User: A proline sits at the start of a helix on my target, a methylated-DNA-protein-cysteine methyltransferase-like protein from Pseudomonas. How does this antibody Fv meet it?

Target: MPTRQPDYSPPLADGDPQARRDALYLALAQVPPGKVVTYGELAAMAGLGRAARWVGRTLGQLPDGTALPWHRVVAAGGRLSMAADSPSGVEQRARLRVEGVLSHNGRVDIRRHGWRPLEHEA

Starting design: VH: QVQLVQSGAEVKKPGASVKVSCRASGYTFDDSVVSWVRQAPGQGLEWMGWIFPDVGFADYSQKLQGRVTMTTDTSTNTVYMELRTLQSDDTAVYYCARDVRTEVLADLGYTMAVWGQGTTVTVSS VL: DVVMTQSPLSLPVTLGQPASISCRSSQSLLTAIGKTLLNWFQQGPGQSPRRLIYKASNRASGVPDRFSGSGSGTDFTLKISRVEAEDVGVYYCMQNAKIPFTFGGGTKVEIK

The predicted pose of the binder on its target:
Amino acid sequence: MPTRQPDYSPPLADGDPQARRDALYLALAQVPPGKVVTYGELAAMAGLGRAARWVGRTLGQLPDGTALPWHRVVAAGGRLSMAADSPSGVEQRARLRVEGVLSHNGRVDIRRHGWRPLEHEA
Amino acid sequence: QVQLVQSGAEVKKPGASVKVSCRASGYTFDDSVVSWVRQAPGQGLEWMGWIFPDVGFADYSQKLQGRVTMTTDTSTNTVYMELRTLQSDDTAVYYCARDVRTEVLADLGYTMAVWGQGTTVTVSS
Amino acid sequence: DVVMTQSPLSLPVTLGQPASISCRSSQSLLTAIGKTLLNWFQQGPGQSPRRLIYKASNRASGVPDRFSGSGSGTDFTLKISRVEAEDVGVYYCMQNAKIPFTFGGGTKVEIK
């Protein structure tokens, strides 16, 4: 029986900051084209526990020239938290559209495009 | 040390089109955003739009929507800007400017760090 | 569109003296994460613009420390602590907080 419990003993919830960033980057790299995850789901996938806000800040500090698919990360319910008239908001929407992920009223269809990896990730 | 080298000056008649190139050299090009900015004689700077070369997506200022197309050729590290249906008030120096995206979730970066030498386009009857 | 207003339009300066250029935006340029998306460029006679300052106060690589940027929200200042002959040209502010990116009208700095 698979269990998703955001706050049970995640291995990196109190871990070394570099190990936490590396785990986040590895989890993000697994999100395939045409799929999205929420900040909270990404935190859970990376073993960070309930760390959605930390994930958001950390993704905002990605190195220049990154190949990591930051555009595939959305807020709860599929909301695009970056404004449509902001530069990053334009870029995110453009990259999602190329992958077949359209938005309406600042929201992507997470039921259609949400990514659910295997529940026993290891 | 990225250098942006643009194509040479053009003289056009009203109604024609112009296609200006912007080639990056000096480093391996990454997914940097390229903006186009123009400057009419004696006037200030006007942002025309931008292109993300790695995906080929371009977006344009509303003023120029429908008349401008930006494309890329990644094999030659070159970005193109084509302006159609030229009018006399399109006479300007056209610049490409490269930026480097440094952050994902903030409107940081997009600062036009490196500029081409400019391409003078003169539209006269 | 965000309107950027510069003053003065023309700034005659004496070599070795300080200079100050003002830029005002019609909307706040402060983001939710506390960064201010205002940039300064210098365009020498017959030259391309070059970036001097980004994020309101960060000097670009190779820019002398006599240049400094400050301000917040909607009011911004570029200062040159001691003007040198090479500082002549037109200075532009630019906001990159909203699409389309917009520039101020320019301030022409010249030696009197």

Reply: That proline, P87, lies against heavy-chain W50 and Y110 and light-chain F101. Nearby, the target's D85 pairs with light-chain K98, and its helix carrying V90, E91, A94 and R95 faces CDR-H2. Numbering runs sequentially along each chain rather than by an antibody scheme. All structures and outcomes here are computed, not measured.

User: In the first round, heavy-chain F57L/V104L would impair recognition of the target. True?

Reply: True, recognition is predicted to suffer, so the starting design stays. Heavy-chain F57 covers the target's V90, A94 and R97, and heavy-chain V104 meets its L62. The variant cannot be placed reliably. Leucine may cover the helix less well than a ring, but either swap could be responsible.

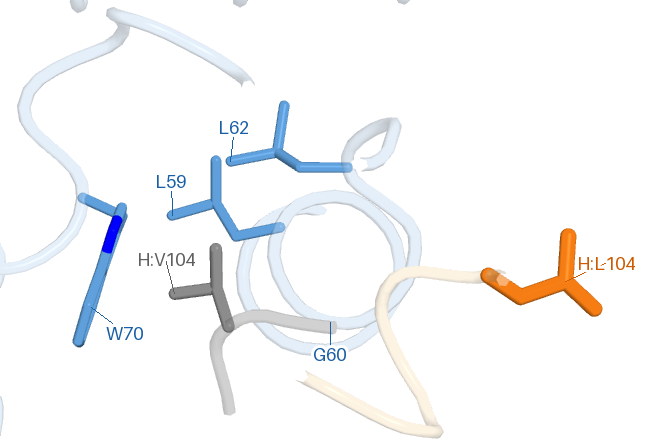
Heavy-chain V104L, old side chain gray and new orange, is shown with the target's L59, G60, L62 and W70 in blue. Throughout, dashed lines are the polar contacts of just the one model drawn; a bond that most other predictions lack is treated as absent in the text.

User: Is heavy-chain D54Q a gain or a loss for binding?

Reply: Seemingly neither; the prediction is a wash, and the swap is dropped. The CDR-H2 aspartate forms a salt bridge with the target's R95, which glutamine only grazes. That charge pair appears dispensable.

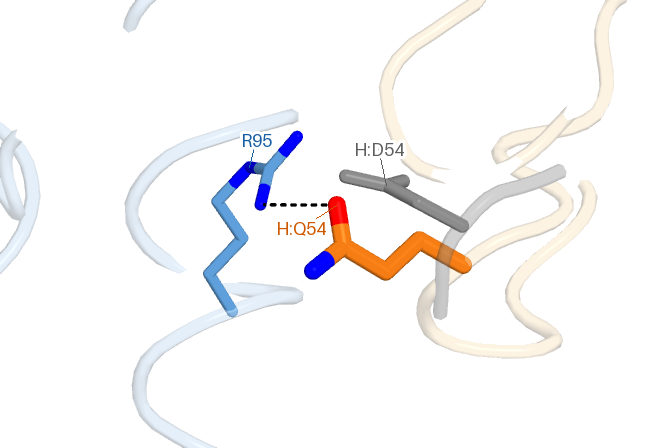
Heavy-chain D54Q is shown beside the target's R95.

User: Would light-chain F101S make the binder better?

Reply: Probably not; it looks far worse in the prediction. This CDR-L3 phenylalanine rests on the target's P87, and with serine no dependable pose emerges. Aromatic faces suit proline rings, and a small polar side chain likely leaves a gap.

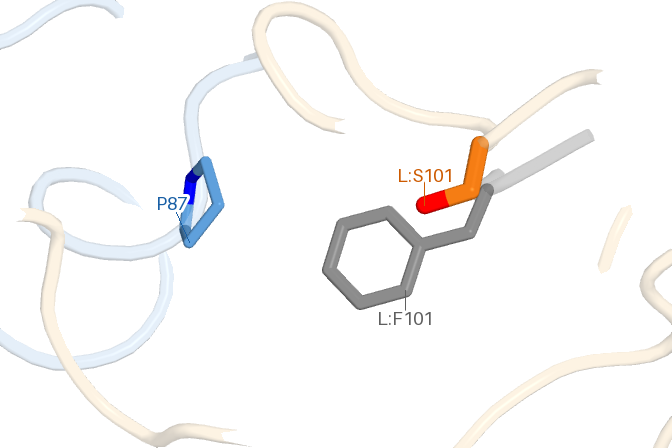
Light-chain F101S is shown beside the target's P87.

User: Could heavy-chain D107H with light-chain N96K give a tighter hold?

Reply: No, the modelled hold stays similar, and neither is kept. In CDR-H3, position 107 trades a hydrogen bond to the target's S88 backbone for contact with its G60. Light-chain 96 just brushes the target's P87 either way.

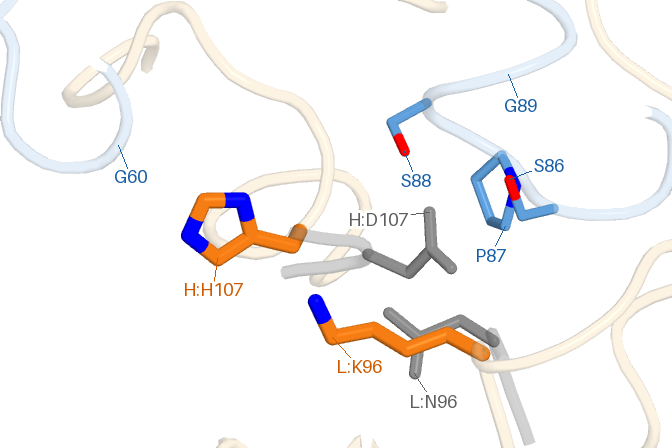
Heavy-chain D107H and light-chain N96K are shown near the target's G60, P87 and S88.

User: Were the binder to carry heavy-chain R101L, how would it fare?

Reply: Likely worse than the best design so far, by the prediction. This CDR-H3 arginine only skims the target's D64 and G65, yet the leucine variant has no trustworthy pose. Such light contacts explain little, though positive charge may suit this acidic neighbourhood.

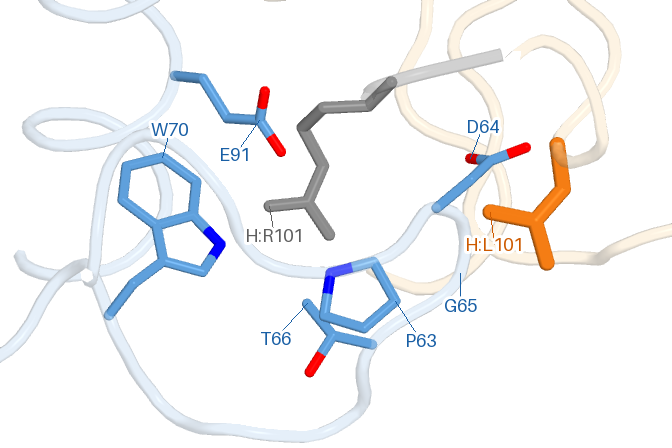
Heavy-chain R101L is shown near the target's D64, G65 and E91.

User: Heavy-chain F52L would impair recognition. True?

Reply: Not true; recognition is predicted to improve, making this the best design so far. Leucine lies against the target's E91, as phenylalanine does. Heavy-chain D31 gains a backbone hydrogen bond with the target's R95, while heavy-chain F57 loses the target's R97. A smaller nonpolar side chain may let the neighbouring loops settle against the helix.

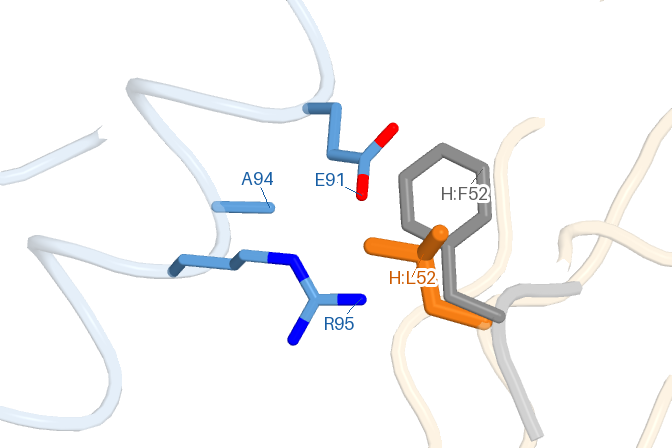
Heavy-chain F52L is shown with the target's E91, A94 and R95.

User: On that background, is heavy-chain A106R a gain or a loss?

Reply: Seemingly a wash in the prediction, so alanine stays. Alanine hardly reaches the target's S88; arginine makes a backbone hydrogen bond there and leans on the target's W70. However, heavy-chain L105 moves from the target's W70 to its Q61, and heavy-chain R101 loses the salt bridge it has by now formed with the target's E91. Gains and losses may cancel.

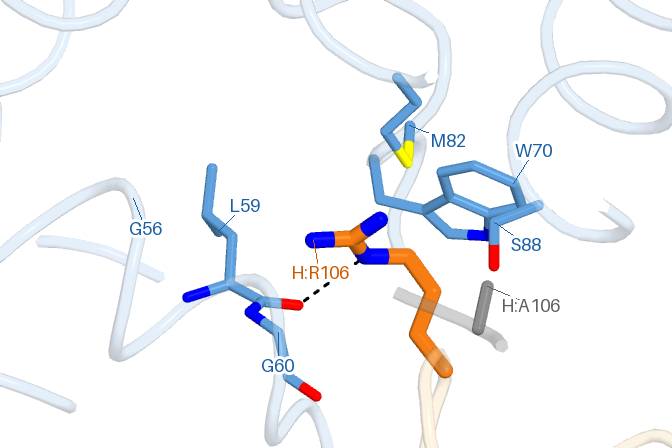
Heavy-chain A106R is shown with the target's W70 and S88.

User: Would heavy-chain W50P/D54T make the binder better?

Reply: Probably not; the computed result is far worse, with no reliable placement. Heavy-chain W50 spans the target's P87 and V90, and heavy-chain D54 pairs with its R95. Since glutamine is tolerated at 54, I suspect the proline, which removes a broad ring and may distort the backbone, but this pair cannot settle it.

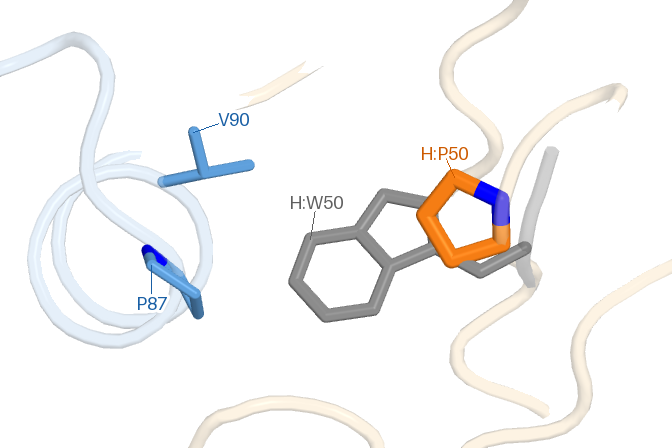
Heavy-chain W50P is shown beside the target's P87 and V90.

User: Could light-chain N96D tighten the hold?

Reply: No, a much looser hold is predicted. Both residues merely graze the target's P87, so contacts do not explain it. Negative charge may be unwelcome facing a site that includes the target's D85 and E91, which would fit lysine being tolerated here earlier.

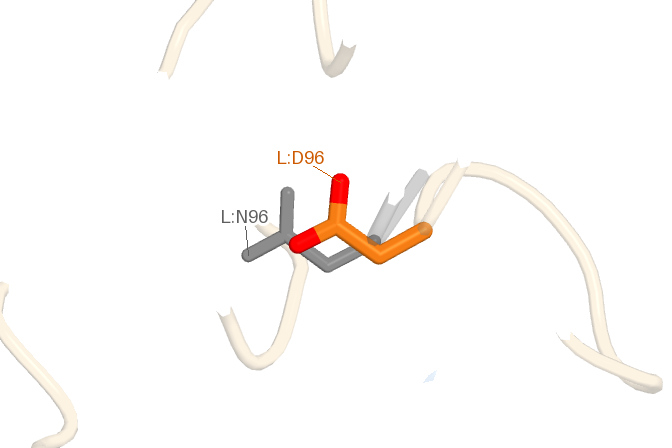
Light-chain N96D is shown with no target residue close enough to draw.

User: How would heavy-chain L52N/T102S fare?

Reply: Far worse than the best design so far, according to the prediction. Heavy-chain L52 sits against the target's E91 and heavy-chain T102 against its D64; afterwards the pose is uncertain. Both swaps remove nonpolar surface, which may matter even beside acidic residues, though their effects cannot be separated.

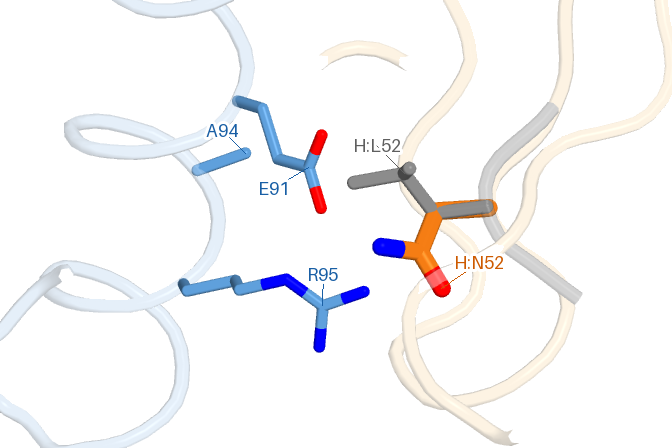
Heavy-chain L52N is shown near the target's E91, A94 and R95.

User: Heavy-chain D31A/Y110A would impair recognition. True?

Reply: True, recognition is predicted to suffer badly, and no convincing pose remains. Heavy-chain D31 has its backbone bond with the target's R95, while heavy-chain Y110 covers the target's P87 and S88 and hydrogen-bonds to its E91. Alanine can do neither of tyrosine's jobs, so that swap is the likelier cause, though it is not tested alone.

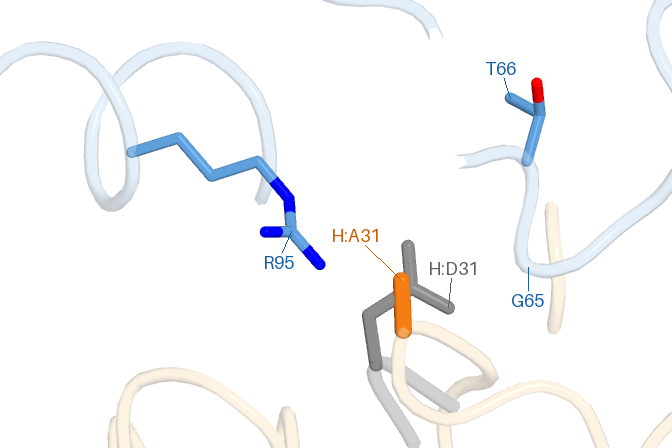
Heavy-chain D31A is shown with the target's G65, T66 and R95.

User: Is heavy-chain V55I/L105G a gain or a loss?

Reply: Seemingly a gain in predicted binding, and both swaps join the best design so far. In CDR-H2, valine meets only the target's V98, whereas isoleucine also reaches its A94 and R95. In CDR-H3, glycine gives up leucine's contacts with the target's L59, G60 and W70. The pose shifts, and heavy-chain L108 takes over at that tryptophan. Fuller helix coverage, a more flexible loop, or both could be responsible.

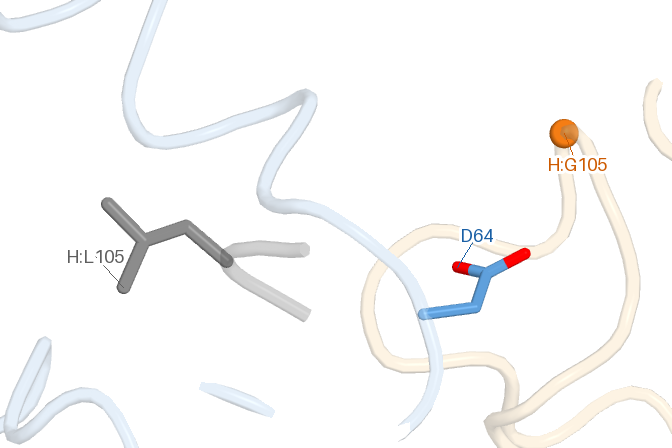
Heavy-chain L105G is shown near the target's D64.

User: Would heavy-chain R101N/Y110W improve on that?

Reply: Probably not; it is predicted to be far worse. The arginine's salt bridge and the tyrosine's hydrogen bond to the target's E91 both disappear. In a shifted pose, asparagine makes a backbone hydrogen bond with the target's R57, which the new tryptophan scarcely reaches. Heavy-chain W50, F57 and L108 lose the target's P87, V90 and W70, respectively. Removing both polar partners of that glutamate may unseat the binder.

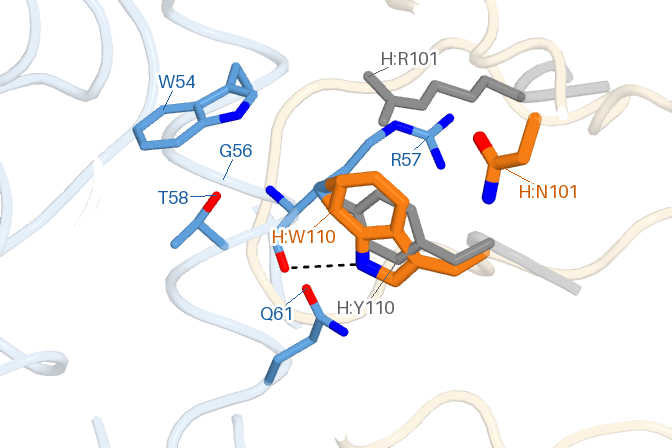
Heavy-chain R101N/Y110W is shown near the target's W54, R57 and Q61.

User: Could heavy-chain I55L/R101W give a tighter hold?

Reply: No, the modelled hold is far looser. The binder adopts a different pose: heavy-chain 55 leaves the target's A94, R95 and V98 for its A51, and heavy-chain 101 leaves the target's E91 for its R53. Neither swap is isolated, but every variant replacing that arginine has fared worse, suggesting its charge or reach matters.

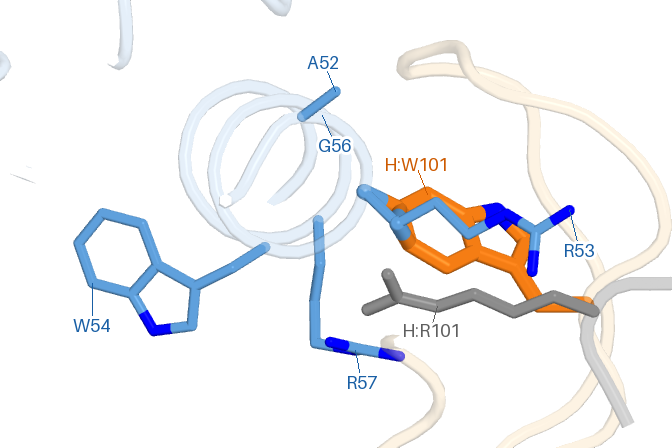
Heavy-chain R101W is shown near the target's A52, R53 and W54.

User: Were the binder to carry heavy-chain E103G, how would it compare?

Reply: Likely on par in the prediction, so glutamate stays. It brushes the target's D64, and glycine brushes its L62. Heavy-chain V104 replaces heavy-chain L108 on the target's W70, while heavy-chain R101 and A106 gain packing on the target's E91 and G60. The loop seems able to rearrange without net benefit.

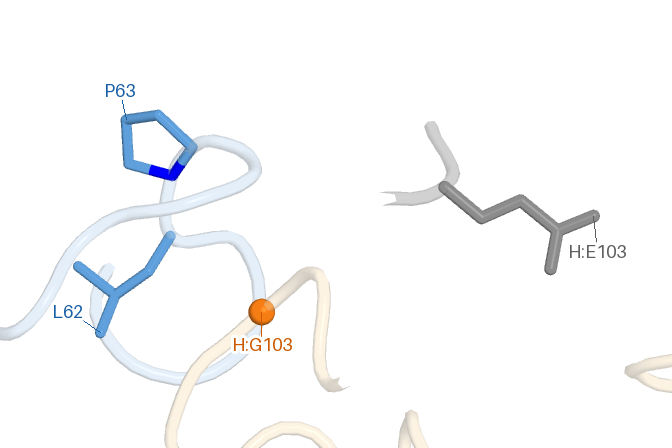
Heavy-chain E103G is shown beside the target's L62 and P63.

User: Heavy-chain V100A/A106R would impair recognition. True?

Reply: Not true; predicted recognition stays steady, and neither is kept. Heavy-chain 100 has no lasting target contact either way. At heavy-chain 106, alanine has none and arginine only skims the target's G56, M82 and S88. The pose shifts and heavy-chain L108 leaves the target's W70, apparently at little cost.

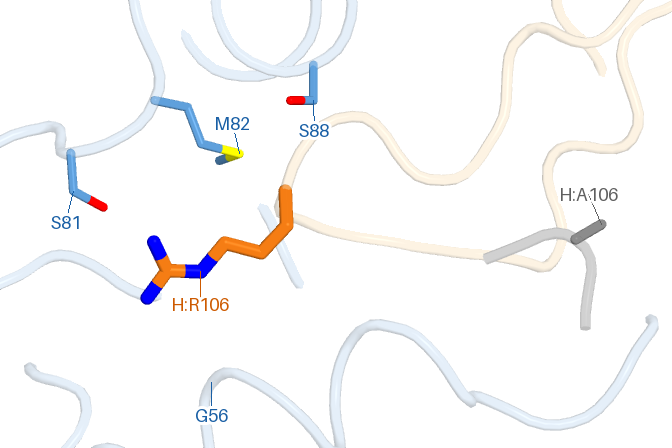
Heavy-chain A106R is shown near the target's G56, M82 and S88.

User: Which design is best overall, and what does this target want?

Reply: The one carrying heavy-chain F52L/V55I/L105G is predicted to be far better than the start, with moderate confidence in its interface.

Final design: VH: QVQLVQSGAEVKKPGASVKVSCRASGYTFDDSVVSWVRQAPGQGLEWMGWILPDIGFADYSQKLQGRVTMTTDTSTNTVYMELRTLQSDDTAVYYCARDVRTEVGADLGYTMAVWGQGTTVTVSS VL: DVVMTQSPLSLPVTLGQPASISCRSSQSLLTAIGKTLLNWFQQGPGQSPRRLIYKASNRASGVPDRFSGSGSGTDFTLKISRVEAEDVGVYYCMQNAKIPFTFGGGTKVEIK

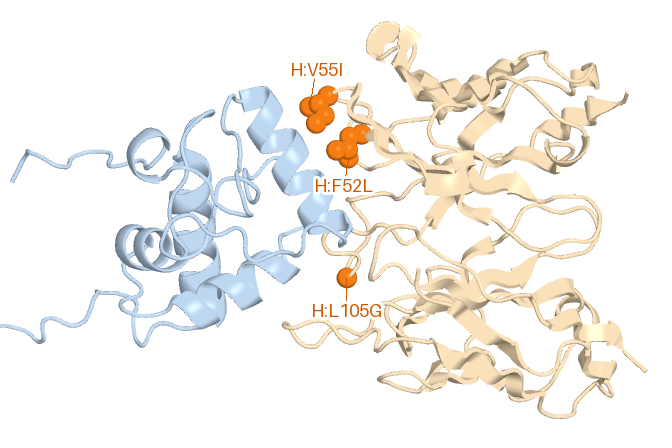
The final complex shows the target in pale blue, the binder in pale orange and the changed side chains as orange spheres.

The predictions favor aromatic rings around the target's P87: light-chain F101, heavy-chain W50 and heavy-chain Y110, though only the first is tested alone. Along the target's helix from V90 to V98, they favor nonpolar packing from heavy-chain L52, I55 and F57, with leucine preferred to phenylalanine at 52. The target's E91 appears best served by heavy-chain R101 and the hydroxyl of heavy-chain Y110. Light-chain K98 and I99 hold the target's D85 through a salt bridge and a backbone hydrogen bond, but neither is varied.

The salt bridge from heavy-chain D54 seems optional, and heavy-chain 103 to 107 look fairly permissive, with glycine at 105 in the best design. The predictions argue against stripping the rings around the target's proline, replacing heavy-chain R101, or putting a negative charge at light-chain 96.